# Editing a minibinder against a Campylobacter glutamine amidotransferase-like protein

The starting design was an 81-residue minibinder set against a type 1 glutamine amidotransferase-like domain-containing protein from Campylobacter. All structures and binding outcomes described here were computed, and none was measured.

Target sequence: MIEMFLCSYFAGAATLFEDYARQNIRAKEVLFIPTAANVEEYRDYVDEAKEAFAKMGFTLEILDVSKASKVEAKAKIGTERVLYVSGGNTFYLLRELKKKDLAGLIADRVRSGELVYVGESAGAMIAAPSVEYASVMDDASGSELVAAQTGLDLVKFYPVVHYGEEPFVQSAAEILKIYGSKLNLTPINNAEAIAVHGDKFEILGR

Starting binder sequence: MPRRRGDPDTVAAELLAGAREARRKGRLEGASKSNRLMVVYKLILAAPVRLSQAAIIRLLMAYGLTLEEARQVVESLERSQ

A binder loop and the following helix 2 formed most of the interface. In the loop, R27 made a salt bridge with target E41, while G30, A31 and S32 hydrogen-bonded to target N89, V39 and E40, respectively. On helix 2, S34 bonded to target D138, and L37, M38 and Y41 covered a patch formed by target Y42, E166, P167 and F168. Helix 4 lay against target E166 and Q170.

Each variant was built from, and compared with, the best design up to that point, called the working design. Edits always refer to binder residues.

## E29→R + A31→M + Q72→R

Our calculations indicated that E29→R + A31→M + Q72→R favored complex formation. In the loop, A31's backbone bond to target V39 gave way to methionine packing against target E41. Position 29 still only grazed target V39, and position 72 on helix 4 stayed against target Q170. Added positive charge may have suited this acidic surface, although binder R27 and R36 lost their salt bridges. The gain could not be assigned to one edit, and this variant became the working design.

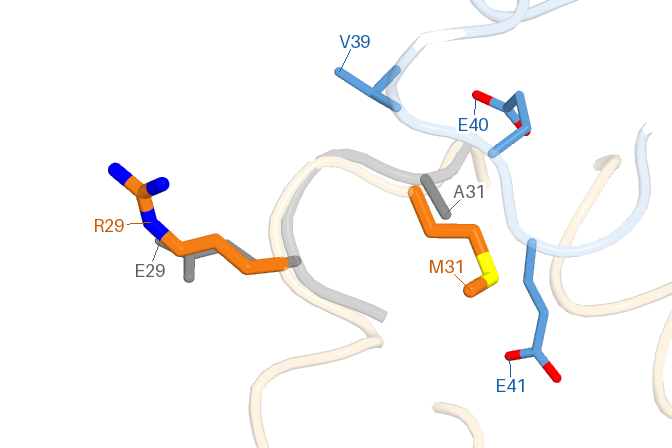
A31→M and E29→R beside target V39, E40 and E41, with old side chains gray, new ones orange and target residues blue. Only one of the repeated predictions is pictured each time, with dashes for its possible hydrogen bonds; the text goes by what most predictions agree on, which may be fewer bonds.

## K33→N + S76→L

The K33→N + S76→L variant was predicted to bind far less tightly, and no reliable pose emerged. K33, on helix 2, had lightly touched target S135 through D139, while S76, on helix 4, had hydrogen-bonded to target E166. Leucine cannot supply that side-chain bond, and asparagine removed a positive charge near two aspartates. Either loss could have mattered, and neither edit was kept.

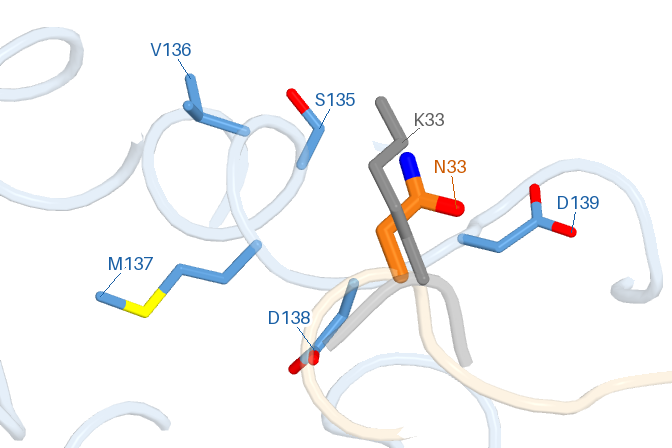
K33→N near target S135 through D139.

## K33→R + L77→I

According to the model, K33→R + L77→I likely had little effect on binding. Arginine preserved the charge and added a hydrogen bond to the backbone of target V136, whereas isoleucine on helix 4 only brushed target E166, against which leucine had packed. A small gain and loss may have canceled. The working design stood.

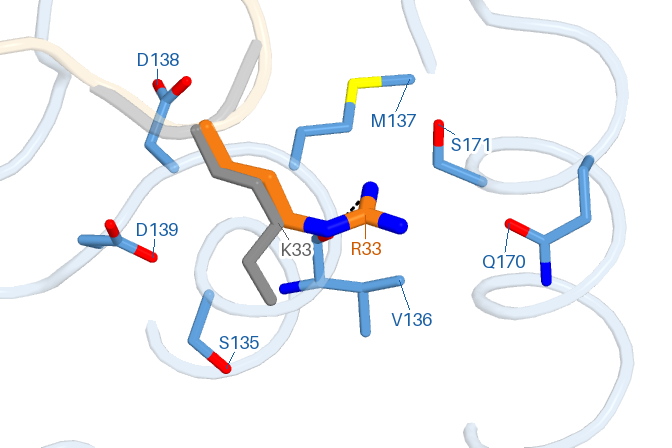
K33→R with target S135 through D139, Q170 and S171.

## L28→G + N35→S + S76→D

Following L28→G + N35→S + S76→D, predicted binding was far weaker, and the binder could not be placed with confidence. Loop residue L28 had made no steady target contact, but N35 on helix 2 had bonded to target E40 and the backbone of E41 and Y42. Serine was probably too short to reproduce this network, and aspartate at 76 risked repelling target E166. The variant was discarded.

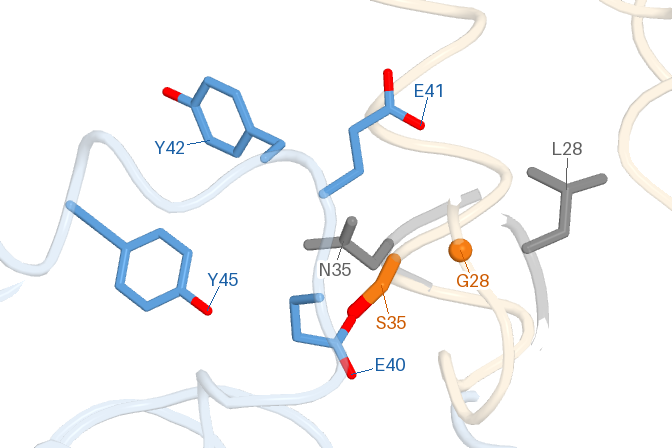
N35→S and L28→G, laid onto the earlier design's pose, with target E40, E41, Y42 and Y45.

## Y41→Q + Y63→F

Calculations indicated that Y41→Q + Y63→F strongly disfavored complex formation, leaving the pose uncertain. Binder Y41 had rested on target E166 and P167, whereas Y63 on helix 3 had scarcely reached target E41. Aromatic rings pack well against proline, so losing the ring at 41 was the likelier, though unisolated, cause. Both tyrosines were retained.

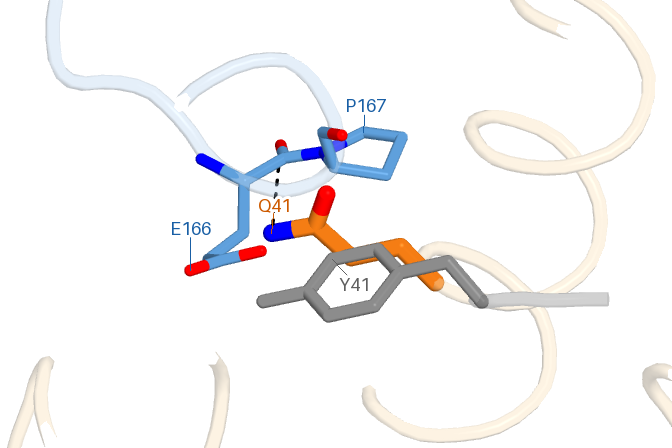
Y41→Q beside target E166 and P167.

## L77→F + S80→R

The L77→F + S80→R variant was expected to bind about as well as the working design. On helix 4, phenylalanine extended leucine's packing from target E166 to P167. Arginine replaced serine's hydrogen bond to E166 with a salt bridge and also reached target V169. These richer contacts did not explain the unchanged outcome, and the edits were left behind.

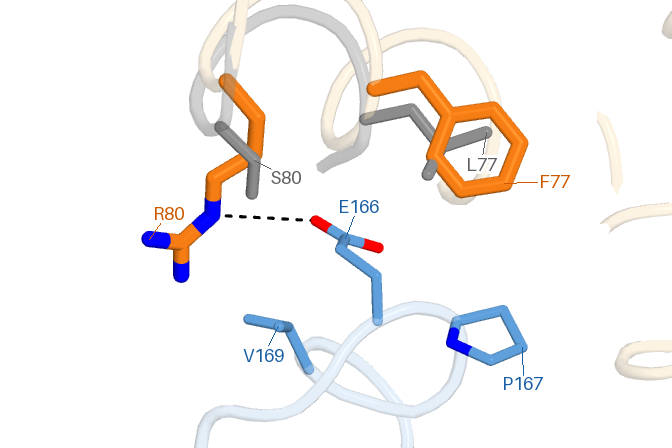
S80→R and L77→F with target E166, P167 and V169.

## M31→Y + R72→L

In the model, M31→Y + R72→L likely diminished binding. Where methionine had packed against target E41, tyrosine covered both E40 and E41 and hydrogen-bonded to the latter. Leucine maintained the contact with target Q170, and binder S32 and R36 gained polar contacts with target D138 and D139. The contacts alone did not account for the decline, though the lost positive charge may have contributed. Neither edit was adopted.

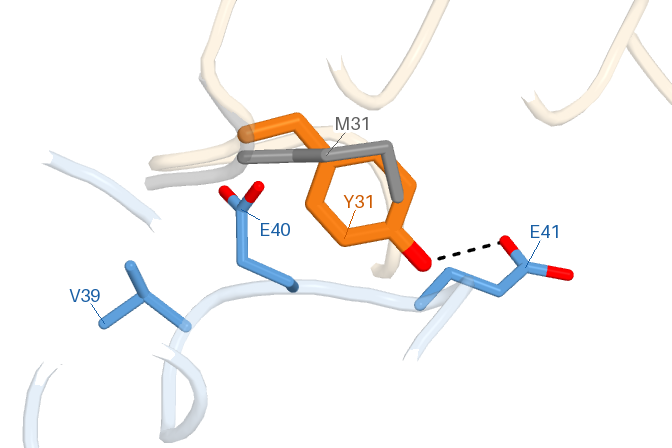
M31→Y beside target V39, E40 and E41.

## L37→I + M38→I + Y41→S

After L37→I + M38→I + Y41→S, computed binding fell sharply, with no dependable pose. All three original helix 2 residues had touched target P167, with L37 and M38 also covering F168 and M38 reaching Y42. Isoleucine branches close to the backbone and serine is small, so the new surface probably fitted this patch poorly. The working design was unchanged.

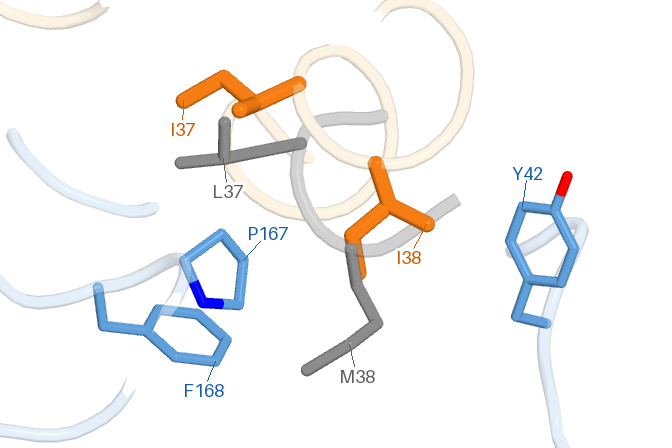
M38→I and L37→I facing target Y42, P167 and F168.

## A46→D + L65→I

Our calculations indicated that A46→D + L65→I favored complex formation. Neither position 46 on helix 2 nor position 65 in a loop touched the target steadily, before or after. Elsewhere, binder R27 regained its salt bridge with target E41, and K33 bonded to the backbone of target V136. Any benefit was presumably indirect, perhaps through a subtle shift in the fold. Both edits entered the working design.

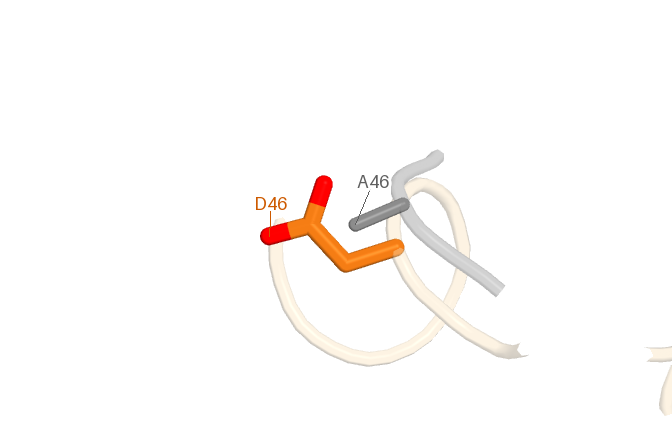
A46→D, with no target residue close enough to be drawn.

## S34→D + L77→N

The S34→D + L77→N variant was predicted to bind much less tightly. S34 had hydrogen-bonded to target D138 and the backbone of M137 while packing against M137 and F168. Aspartate kept only the F168 contact, plausibly because D138 repelled it. Asparagine at 77 largely withdrew from target E166, and binder S76 and S80 also lost packing. The variant was set aside.

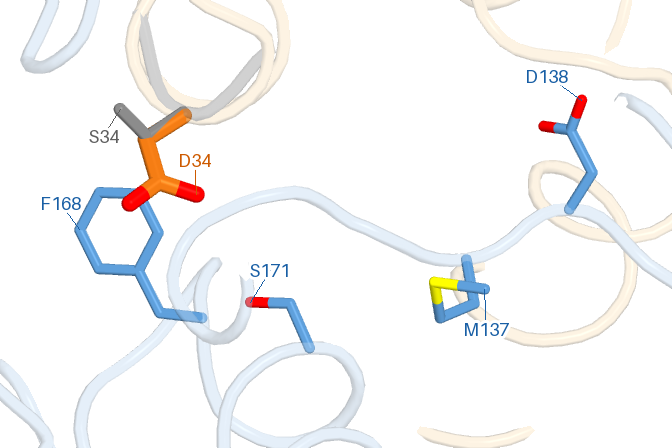
S34→D among target M137, D138, F168 and S171.

## M31→P + R72→Q

The model suggested that M31→P + R72→Q weakened binding. Proline gave up methionine's packing on target E41 and only skimmed V39, E40 and D139. Glutamine added a hydrogen bond to target Q170, and binder S32 gained one to target D138, but R27's salt bridge and S76's packing on Q170 disappeared. A stiffer loop or the lost charge may have been responsible. M31 and R72 stayed.

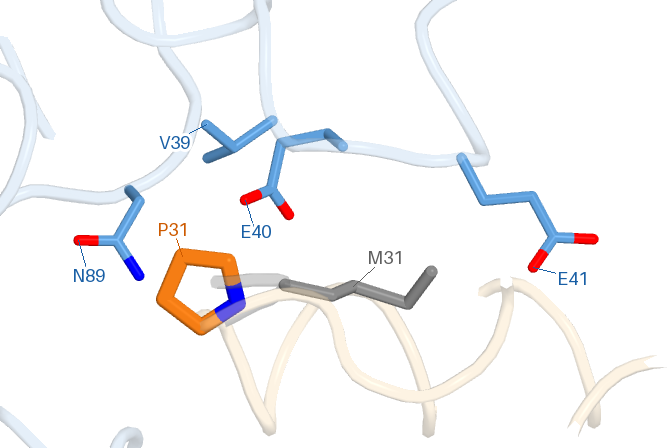
M31→P near target V39, E40, E41 and N89.

## M38→Q + L77→R

Following M38→Q + L77→R, the binder was expected to bind far more weakly, and its placement was unresolved. Glutamine brought a polar amide to the site where methionine had nestled against target Y42, P167 and F168, a likely mismatch. Arginine replaced the leucine that had packed on target E166, and its share of the loss was unknown. Both edits were dropped.

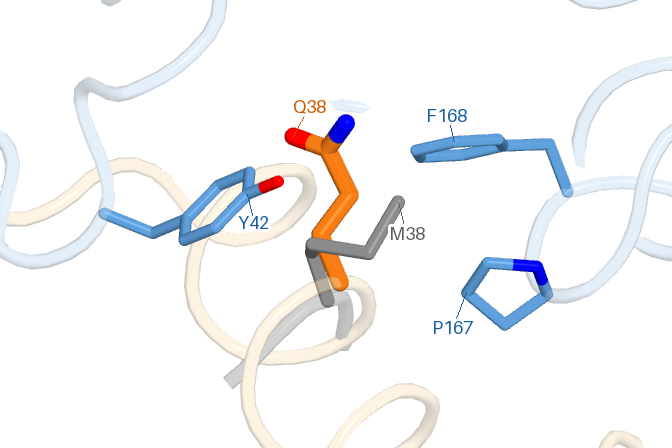
M38→Q facing target Y42, P167 and F168.

## G30→H + R50→P

Calculations indicated that G30→H + R50→P favored complex formation. Histidine preserved glycine's backbone bond to target N89 and added packing against target V39 and L145, plausibly filling space that glycine had left empty. Loop position 50 remained without steady target contact, though proline may have helped by stiffening it. Binder K33 gained packing and a backbone bond with target D138, while R27's salt bridge, N35's bond to target E40 and S76's packing on target Q170 were lost. This variant became the working design.

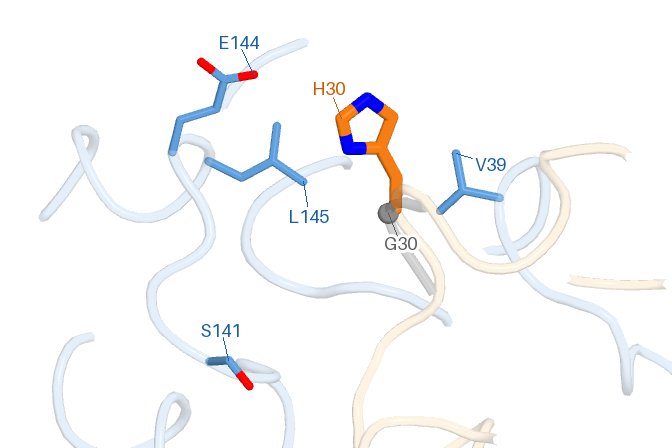
G30→H with target V39, S141, E144 and L145.

## M31→F + S34→D

The M31→F + S34→D variant was predicted to bind far less tightly and yielded no trustworthy pose. A rigid ring replaced the flexible methionine against target E41, and aspartate again displaced the serine bonded to target D138. Both variants carrying S34→D fared very poorly, which cast suspicion on charge repulsion without isolating it. The edits were not kept.

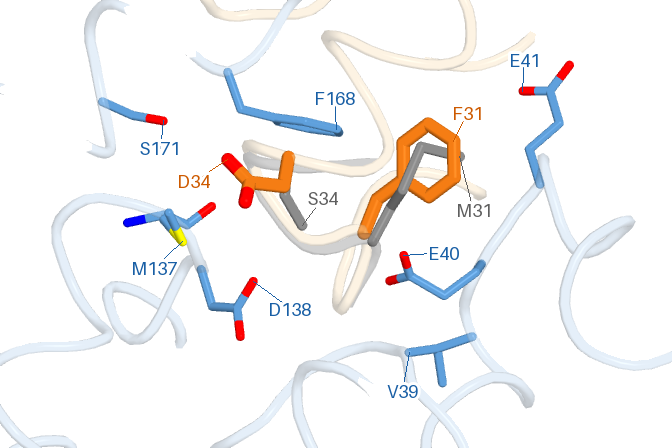
S34→D and M31→F with target V39, E40, E41, M137, D138 and F168.

## M31→E + Y41→W + Y63→W

By the model's estimate, M31→E + Y41→W + Y63→W greatly diminished binding, and no convincing arrangement was found. Glutamate put negative charge where methionine had touched target E41. Tryptophan added bulk at 41, which had lain on target E166 and P167, and at the peripheral position 63. Repulsion, crowding or both could have been at fault, and the working design stood.

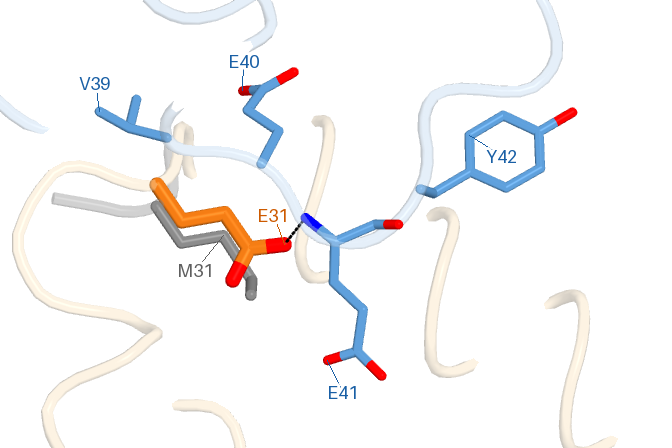
M31→E beside target V39, E40, E41 and Y42.

## The final design and what the target favors

The best design overall carried E29→R + G30→H + A31→M + A46→D + R50→P + L65→I + Q72→R. It was predicted to bind far better than the starting design, with a confidently modelled interface.

Final binder sequence: MPRRRGDPDTVAAELLAGAREARRKGRLRHMSKSNRLMVVYKLILDAPVPLSQAAIIRLLMAYGITLEEARRVVESLERSQ

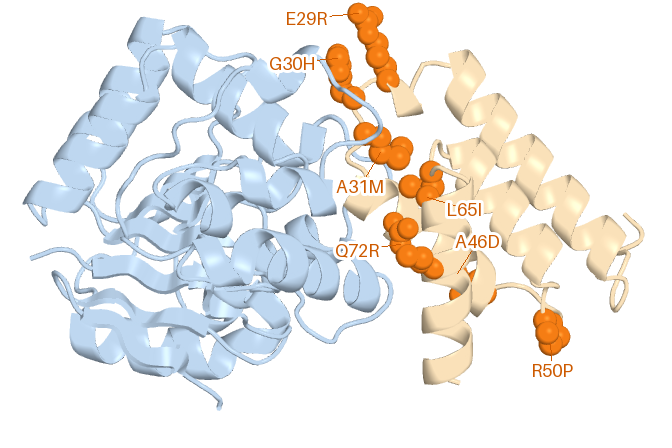
The final complex, with the target pale blue, the binder pale orange and side chains that differ from the start as orange spheres.

Because edits always came in groups, preferences at single positions remain inferences. The predictions favored keeping the face of helix 2 intact: a small hydroxyl at 34 for target D138, an amide at 35 for the backbone of target E41 and Y42, and leucine, methionine and tyrosine at 37, 38 and 41 for the patch around target P167. In the loop, they favored histidine at 30 against target V39 and L145 and methionine at 31 against target E41, with S32 still bonded to target E40.

Position 33 appeared to accept lysine or arginine. On helix 4, the predictions favored arginine at 72, serine at 76 and a hydrophobic residue at 77, while 80 accommodated serine or arginine toward target E166. They argued against acidic residues at 31, 34 and 76, which face target carboxylates, and against shrinking the helix 2 contact residues or making their hydrophobic surface polar.